User: Here are a target, a DUF4252 domain-containing protein from Bacteroides, and an antibody Fv designed against it.

Target: MKKLYILLLFVLCTPLLKAQNFTKLIDKYKGKPDVTVLNLDKKMLSSMGKDVQQYGIEEIQILSLDECDKSLIQAFNKDIEAIKPDGEYETLVKSVEEDEFAHILIKAKDHVISEMVILSGEEDEGALVWLKGSLDSNNLGFVNYYLNK

Starting design: VH: DVQLQESGPSLVKPSQTLSLTCSVTGDSEPAPTLSWIRKFPGNRLEYMGYVLKSGYTNYNPSLKSRISITRDTSKNQYYLDLNSVTTEDTATYYCANLLFDYWGQGTLVTVSA VL: DIVLTQSPATLSVTPGNSVSLSCRASQSNGLPAHWYQQKSHESPRLLIKATSTRVSGIPSRFSGSGSGTDFTLSINSVETEDFGMYFCQQHSLSTSTFGGGTKLEIK

In silico complex, binder last:
């Protein structure tokens, strides 16, 4: 009886922690053949030039499938197309064409953007870009590339 | 299908606040991010700004001292307030999505004594 | 700040003739241009995105080209339904800039 109540309490608590988990998406595809992964943390970014630091970026994670087999690209593109905003993320832009997909999600609070996630897919391309920090929307040039595709 | 409709007064006196509402209807999951744009007499278009569900705002710097854009997610409505208007604020006011690929019908606001 | 200058301001054309509308950016910022049509009493309508990509449902007589600071909208064999205002635009996450417009009118 007491063990059953304890188990039920743990089961009831777990559904309330459901949130977007882009780490899980990256983990699913990193280590697959020809997947490119780039991780730049705060230490690495501090060594690069003032232009990167002035945008308030503290971490960059990039996943690129551009050199992968089409079947792997298609699987990734299906996964990113199924992502719905959940938790603290909201959609800034979502564009769905026949052969092109772009979805930009942000986490913002009290006039500060703390994260930006760019999901992009085409027939022969797939990418995830994850930015963290105190981001300034005025100076994110590569975001503008995806906004205009 | 998503539909946008602007509403508010058609006449505002100088020095008053211009207040407009954009109402969103139709299937809009997730709720869209909308911008405000205005078209002056003489056909010049001017971007005004947008607001996110989180409260993050982006404003045209030329309007930053006078503009406030807010939203009520429960009503699926977006609000534009422009303070201290002059006759130069006479324009047709639009809401549109952030990519500008669908627009409301627009509402003409005249600022006149 | 980038300024988009459209020329000519007004273009009078007989239906069946072809025209080109110009949009020049004051400096290059690496952004493409988008093109909108606005007829009387209507809202703007996106015609061309990303400089040269025609939006679904737009007639093939419309085309766009350009790069850097110079962008062009071409209309082959203008039809009577094409008369109205045409605007170029560039946008980013932080701002949007529209050209001054070109009025296409019947000669």
């Amino acid at each position: 009886m007491k063990k059953l109540y304890i188990l039920l309490l743990f089961v009831l608590c777990t559904p309330l922690l459901k949130a977007q988990n882009f780490t899980k998406l990256i983990d699913k595809y990193k280590g697959k053949p020809d997947v490119t992964v780039l991780n730049l943390d705060k230490k690495m970014l501090s060594s690069m030039g003032k232009d990167v630091q002035q945008y308030g970026i503290e971490e960059i994670q990039i996943l690129s499938l551009d050199e992968c087999d089409k079947s792997l690209i298609q699987a990734f593109n299906k996964d990113i197309e199924a992502i719905k905003p959940d938790g603290e993320y909201e959609t800034l832009v979502k564009s769905v064409e026949e052969d092109e997909f772009a979805h930009i999600l942000i986490k913002a609070k009290d006039h500060v953007i703390s994260e930006m996630v760019i999901l992009s897919g085409e027939e022969d391309e797939g990418a995830l870009v994850w930015l963290k920090g105190s981001l300034d929307s005025n100076n994110l040039g590569f975001v503008n590339y995806y906004l205009n595709k | 299908d998503v539909q946008l409709q602007e509403s508010g007064p058609s006449l505002v006196k100088p020095s008053q606040t211009l207040s407009l509402t954009c109402s969103v209807t139709g299937d809009s999951e997730p709720a869209p991010t909308l911008s405000w744009i205005r078209k002056f007499p003489g056909n010049r278009l001017e971007y005004m700004g947008y607001v996110l569900k989180s409260g993050y705002t982006n404003y045209n710097p030329s309007l930053k001292s006078r503009i406030s854009i807010t939203r009520d997610t429960s009503k699926n409505q977006y609000y534009l307030d422009l303070n201290s208007v002059t006759t130069e604020d006479t324009a047709t006011y639009y809401c549109a999505n952030l990519l500008f690929d669908y627009w409301g019908q627009g509402t003409l606001v005249t600022v006149s004594a | 700040d980038i300024v988009l200058t459209q020329s000519p301001a007004t273009l009078s054309v007989t239906p069946g003739n072809s025209v080109s509308l110009s949009c020049r950016a004051s400096q290059s910022n690496g952004l493409p241009a988008h093109w909108y049509q606005q007829k009387s009493h209507e809202s703007p309508r996106l015609l061309i995105k990303a400089t040269s990509t025609r939006v679904s449902g737009i007639p093939s007589r419309f085309s766009g080209s350009g790069s850097g600071t110079d962008f062009t909208l071409s209309i082959n064999s203008v039809e009577t339904e094409d008369f109205g205002m045409y605007f170029c635009q560039q946008h980013s996450l932080s701002t949007s800039t529209f050209g001054g417009g070109t009025k296409l009118e019947i000669k």

How does the design sit?

Expert: All structures and binding changes here are computed, not measured. Numbering runs sequentially along each chain; binder residues carry VH or VL, and the rest are the target's.

VH lies against the target's strands, with CDR-H2 meeting E90, L92, I106 and I113, and CDR-H3 meeting L92 and V93. VL covers the loop around S137 and the helix bearing N144, L147 and N148.

User: Does VL L93M make the binder stick better?

Expert: No, predicted binding is far worse. VL L93, in CDR-L3, rests against L92, S137 and L147, and its backbone hydrogen-bonds to N144. The variant has no reliable pose. Methionine is also hydrophobic, but longer and unbranched, so shape probably matters here.

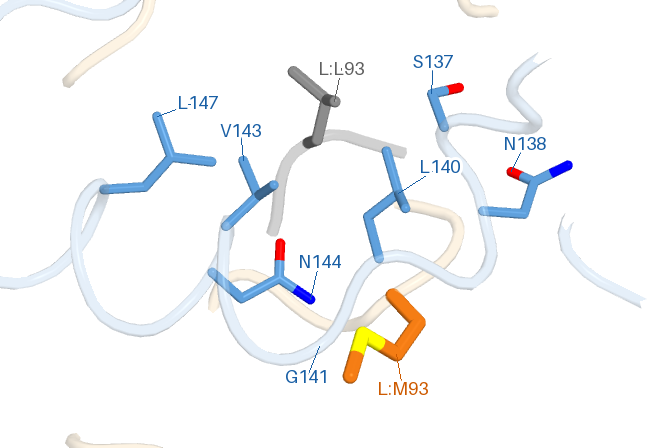
VL L93M overlaid on the earlier pose near S137, N144 and L147, with the old side chain gray, the new one orange and target residues blue. Here and below, any dashes link polar atoms that lie close in one sampled model; a bond that most other predictions lack is treated as absent in the text.

User: Is the binder improved by VH L99G?

Expert: It appears not; predicted binding hardly changes. VH L99 in CDR-H3 touches V93, whereas glycine makes no lasting contact. Elsewhere, VH R71 gains a salt bridge to E90 and VH S54 loses a hydrogen bond to it. The leucine seems dispensable, and the starting design remains the running best.

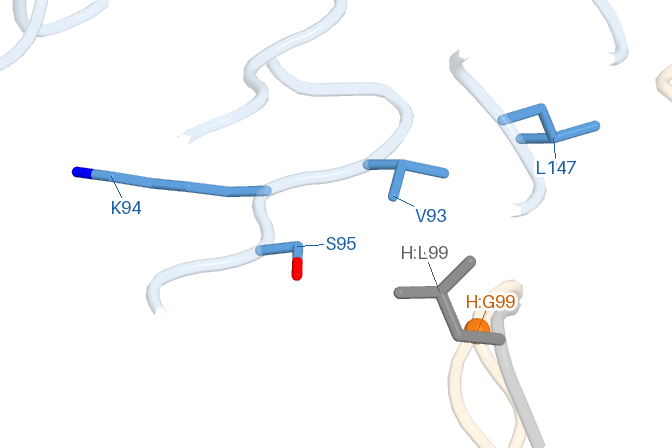
VH L99G near V93 and K94.

User: Do VH K53N and VH L99F together loosen the hold?

Expert: Yes, the predicted hold is reduced. VH K53 in CDR-H2 lies against E90 and bonds to it through the backbone, while VH L99 touches V93. The variant cannot be placed with confidence. Losing a positive charge near E90 or crowding V93 could be responsible.

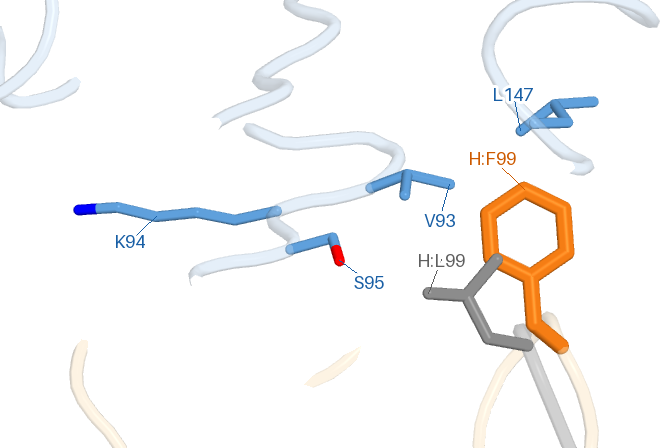
VH L99F overlaid on the earlier pose near V93 and K94.

User: With VH N58D and VL S92D, is it stronger or weaker than the running best?

Expert: Much weaker, by prediction, with no dependable pose. VH N58 in CDR-H2 only grazes S137, and VL S92 in CDR-L3 grazes N144 and L147. Such light contacts explain little, though two new negative charges may be costly to shield from water.

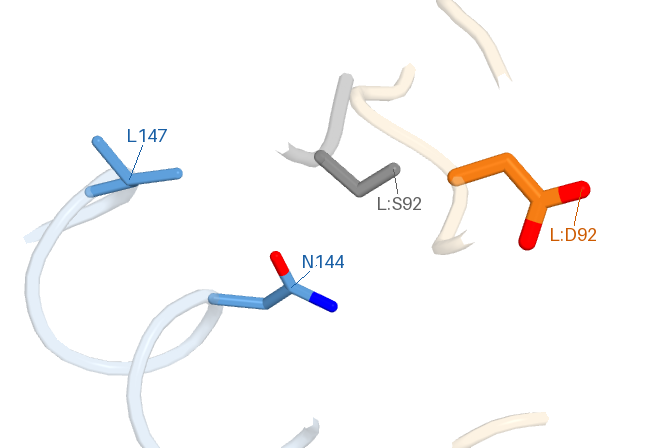
VL S92D overlaid on the earlier pose near N144 and L147.

User: Does combining VL H34W and VL L93Y improve binding?

Expert: No, it makes predicted binding far worse. VL H34 in CDR-L1 presses against N148 and hydrogen-bonds to it, while VL L93 sits against L92 and L147. No convincing pose emerges with the larger rings. Either could be too bulky for its place.

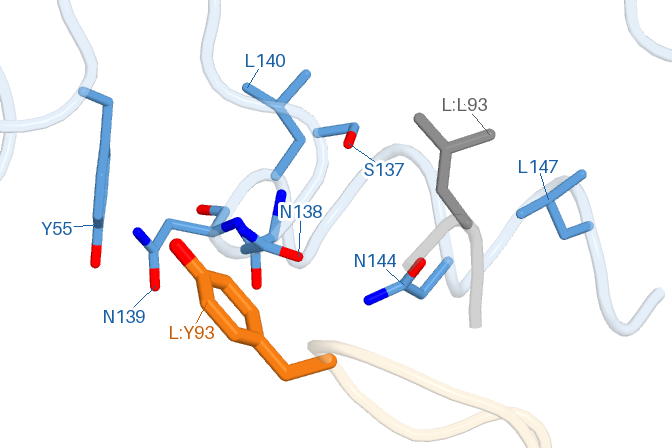
VL L93Y overlaid on the earlier pose near S137, N144 and L147.

User: Is the design helped by VL K49Y with VL S94A?

Expert: It appears not; modelled binding worsens sharply and the pose becomes uncertain. Framework residue VL K49 forms a salt bridge with E97, and VL S94 in CDR-L3 hydrogen-bonds to N138. Tyrosine lacks the charge and alanine the hydroxyl, but the two losses cannot be weighed separately.

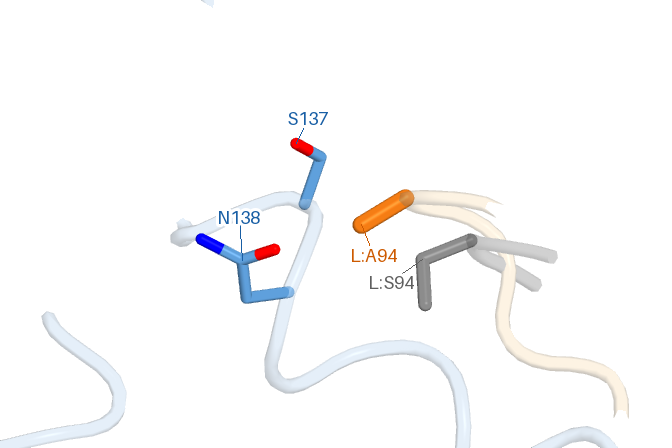
VL S94A near S137 and N138.

User: Do VH L52N and VH S54D weaken the grip?

Expert: Yes, the predicted grip is greatly reduced. In CDR-H2, VH L52 nestles against E90, L92 and I106, and VH S54 hydrogen-bonds to E90. The variant finds no settled pose. Asparagine may suit that hydrophobic patch poorly, and aspartate may repel E90.

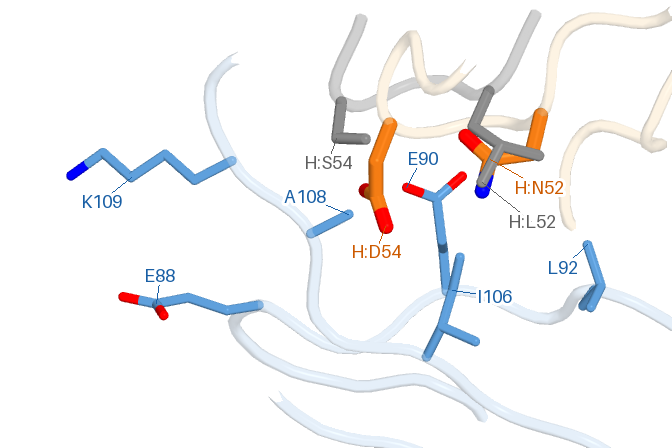
VH L52N and VH S54D overlaid on the earlier pose near E90, L92 and I106.

User: Is VH L52R a stronger or weaker binder than the running best?

Expert: A far weaker one, as computed. The leucine's contacts with E90, L92 and I106 give way to an uncertain pose. Arginine could in principle pair with E90, but the hydrophobic surface of L92 and I106 probably accommodates a long, charged side chain badly.

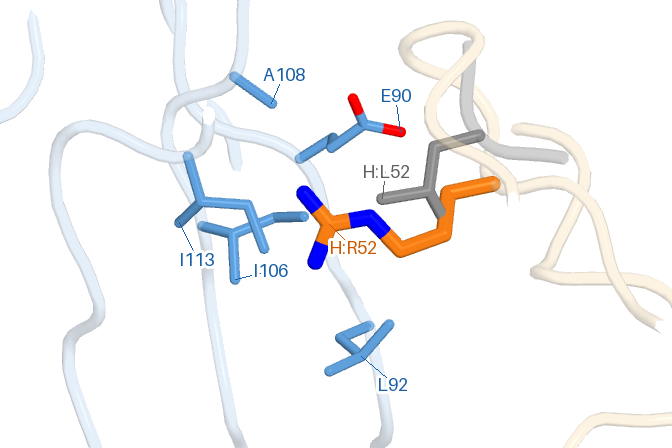
VH L52R overlaid on the earlier pose near E90, L92 and I106.

User: Does VH S54K with VH L99F make it stick better?

Expert: No, predicted binding falls steeply, with no trustworthy pose. Lysine replaces the small serine bonded to E90, and phenylalanine enlarges the side chain at V93. Both variants containing VH L99F fare worse, but neither tests it alone.

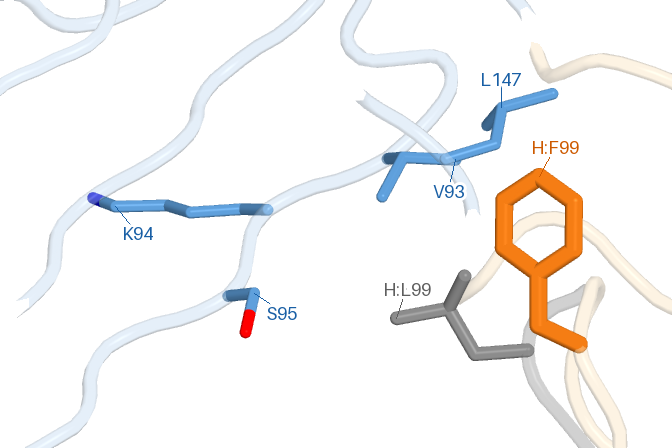
VH L99F overlaid on the earlier pose near V93 and S95.

User: Is the binder improved by VH L52F and VH S54R?

Expert: It appears not; predicted binding is much worse, and the Fv cannot be reliably placed. Phenylalanine keeps hydrophobic character beside L92 and I106, and arginine offers E90 an opposite charge. Both are larger than what they replace, so CDR-H2 may lack room.

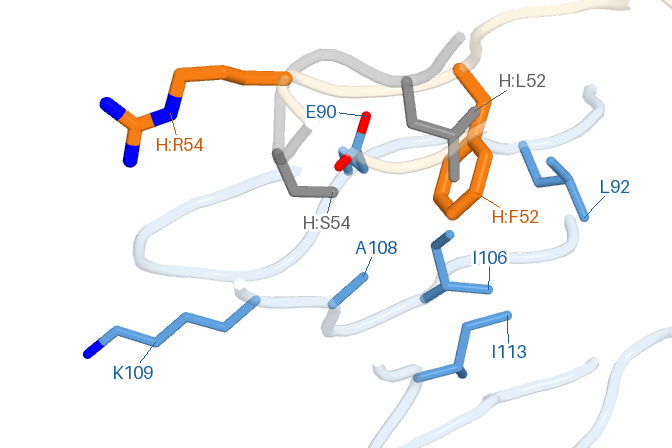
VH L52F and VH S54R overlaid on the earlier pose near E90, L92 and I106.

User: Do VH T33V and VL H91N reduce the hold?

Expert: No, the predicted hold becomes firmer, and this variant becomes the running best. VH T33 in CDR-H1 brushes T91 and L92; valine brushes these and E90. In CDR-L3, VL N91 keeps the histidine's backbone hydrogen bond to N148. VH R71 gains a salt bridge to E90, while VH L52 and VH S54 lose contacts with it.

Swapping threonine's hydroxyl for a methyl may suit L92, but the contacts do not clearly explain the gain, and neither edit is isolated.

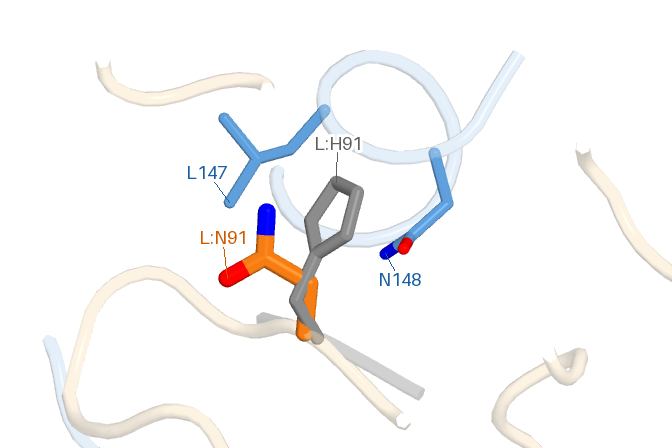
VL H91N near L147 and N148.

User: Is adding VH L98F and VL P32L stronger or weaker than the running best?

Expert: Stronger, by prediction, so both edits carry forward. In CDR-H3, VH L98 touches L92 and V93, whereas phenylalanine spans L92 and L147. In CDR-L1, VL P32 meets N148, whereas leucine meets Y145. The pose shifts: VH L52 gains E90 and I113, and VH Y56 gains V112 but loses its bond to S137.

The larger side chains may cover hydrophobic surface more fully, though the credit belongs to the pair.

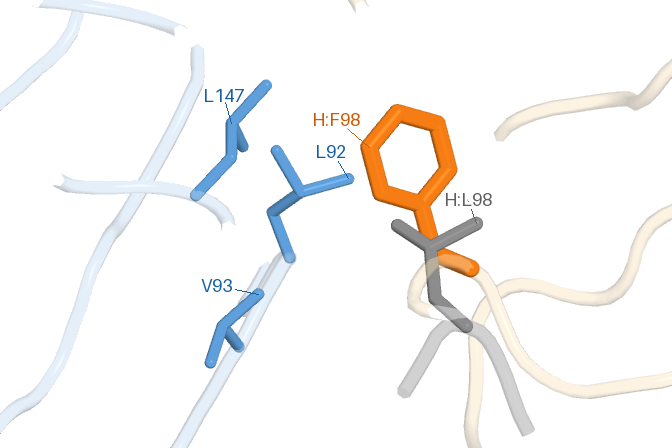
VH L98F near L92, V93 and L147.

User: Does VL L93V improve binding?

Expert: No, predicted binding is far worse. In the running best, VL L93 is surrounded by I113, M116, L135, D136, V143 and L147. Valine only skims N138 and N139, the pose moves, and VH F98 loses L147. Together with the methionine result, this suggests a mostly hydrophobic pocket that needs both leucine's reach and its shape.

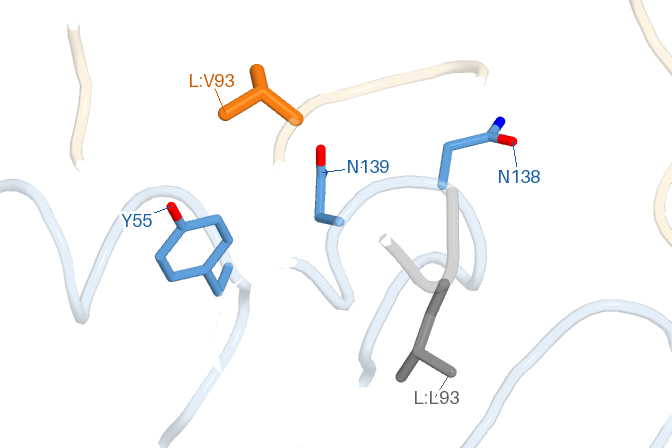
VL L93V near N138 and N139, with the old binder overlaid on the new pose.

User: Is the binder improved by VH Y56V?

Expert: It appears not; computed binding drops sharply. VH Y56 in CDR-H2 lies across A108, H111, V112, I113 and D136, and hydrogen-bonds to D136. Valine keeps only H111. The Fv shifts, gaining bonds to S137 and E90 but losing the contact of VH F98 with L147 and the bond from VL H34 to N148. The broad ring and its hydroxyl probably help anchor the whole pose.

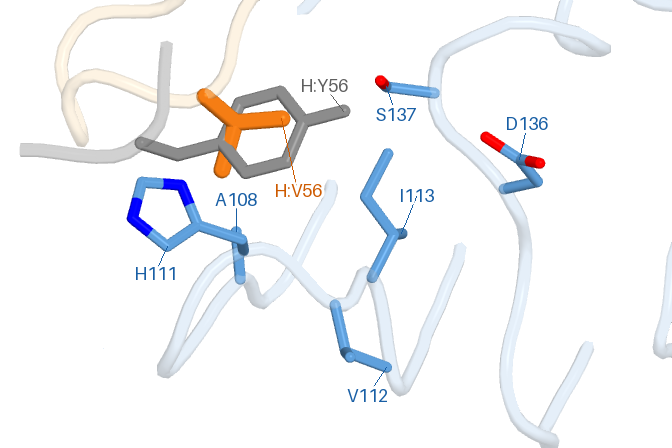
VH Y56V near H111, I113 and D136.

User: Does VL Q90R loosen the hold?

Expert: No, the predicted hold tightens, making this the running best. VL Q90 in CDR-L3 has no persistent target contact, and arginine only brushes N144 and N148. Nearby, VL N91 gains a hydrogen bond to N148 and VL L32 reaches K149. VH S54 regains its backbone bond to E90, though the VH R71 salt bridge and the contact of VL L93 with M116 disappear. The benefit may be indirect, through repositioning of neighbouring residues.

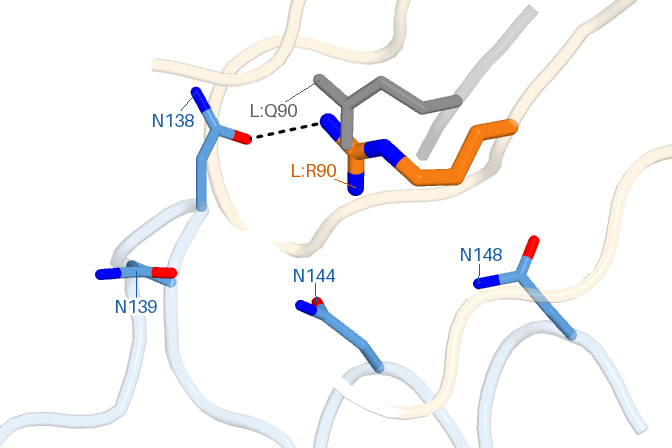
VL Q90R near N144 and N148.

User: Do VH Y50E and VH K53L give a stronger or weaker binder than the running best?

Expert: A much weaker one in the prediction, with no credible pose. In CDR-H2, VH Y50 just touches I113, and the backbone of VH K53 bonds to E90. Leucine could still make that bond, but together the edits make the loop more negative, which may suit the acidic E90 poorly.

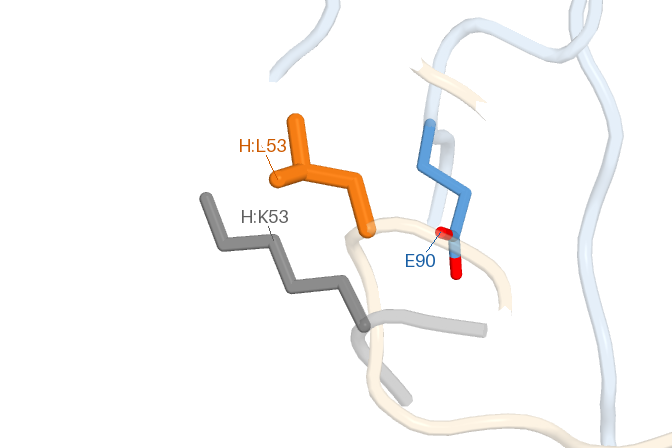
VH K53L overlaid on the earlier pose near E90.

User: Does VH L52N with VL S92L make it stick better?

Expert: No, predicted binding is far worse, and the pose is unresolved. VH L52 rests on E90 and I106, and VL S92 lightly touches L147. Asparagine gives up hydrophobic contact, while leucine may crowd the helix. Every replacement of VH L52 fares badly, although only arginine is tested alone.

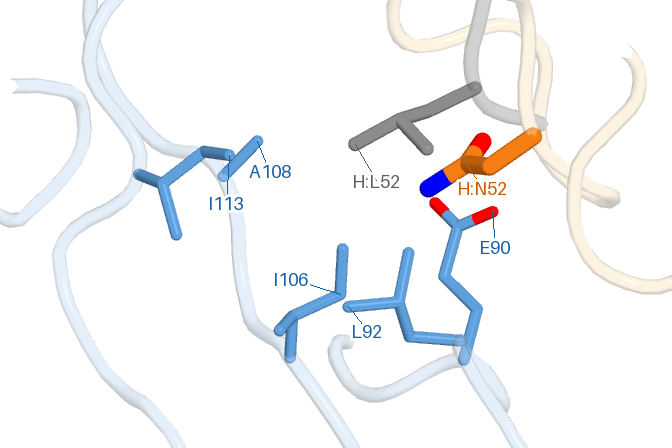
VH L52N overlaid on the earlier pose near E90, L92 and I106.

User: Which design is best overall?

Expert: The one carrying VH T33V and L98F with VL P32L, Q90R and H91N. Its predicted binding is far better than the starting design's, and its modelled interface is confident.

Final design: VH: DVQLQESGPSLVKPSQTLSLTCSVTGDSEPAPVLSWIRKFPGNRLEYMGYVLKSGYTNYNPSLKSRISITRDTSKNQYYLDLNSVTTEDTATYYCANFLFDYWGQGTLVTVSA VL: DIVLTQSPATLSVTPGNSVSLSCRASQSNGLLAHWYQQKSHESPRLLIKATSTRVSGIPSRFSGSGSGTDFTLSINSVETEDFGMYFCQRNSLSTSTFGGGTKLEIK

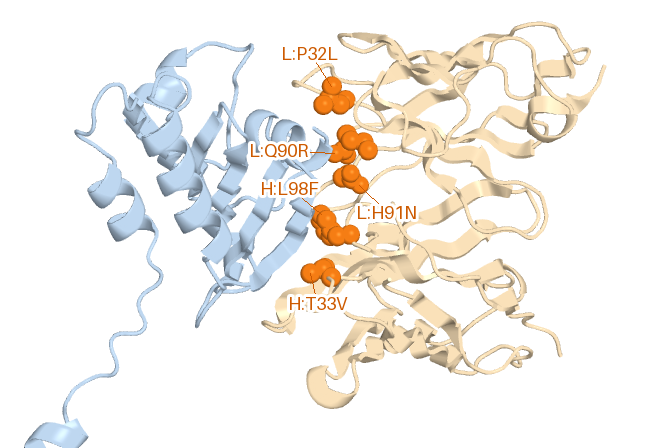
The whole final complex, with the target pale blue, the binder pale orange and side chains that differ from the start as orange spheres.

User: What does this target want from a binder?

Expert: The predictions favor well-fitted hydrophobic side chains, edged by hydrogen bonds. The clearest cases are leucine at VL 93, among I113, L135, V143 and L147; tyrosine at VH 56, covering H111 to I113 and bonding to D136; and leucine at VH 52, against E90 and I106.

They also favor VH V33 and VH F98 over L92, VL L32 beside N148 and K149, and VL N91 bonding to L147 and N148, though each arrives in a paired edit. VL H34 adds a bond to N148, and the backbones of VH K53 and VH S54 hold E90. Arginine at VL 90 helps despite little direct contact, while VH 99 tolerates glycine.

Avoid shortening VL L93 or VH Y56, swapping VL L93 for methionine, or putting arginine at VH 52. On the weaker evidence of paired edits, the predictions also disfavor new acidic residues in CDR-H2 or at VL 92, and extra bulk at VH 52, VH 54, VH 99, VL 34, VL 92 or VL 93.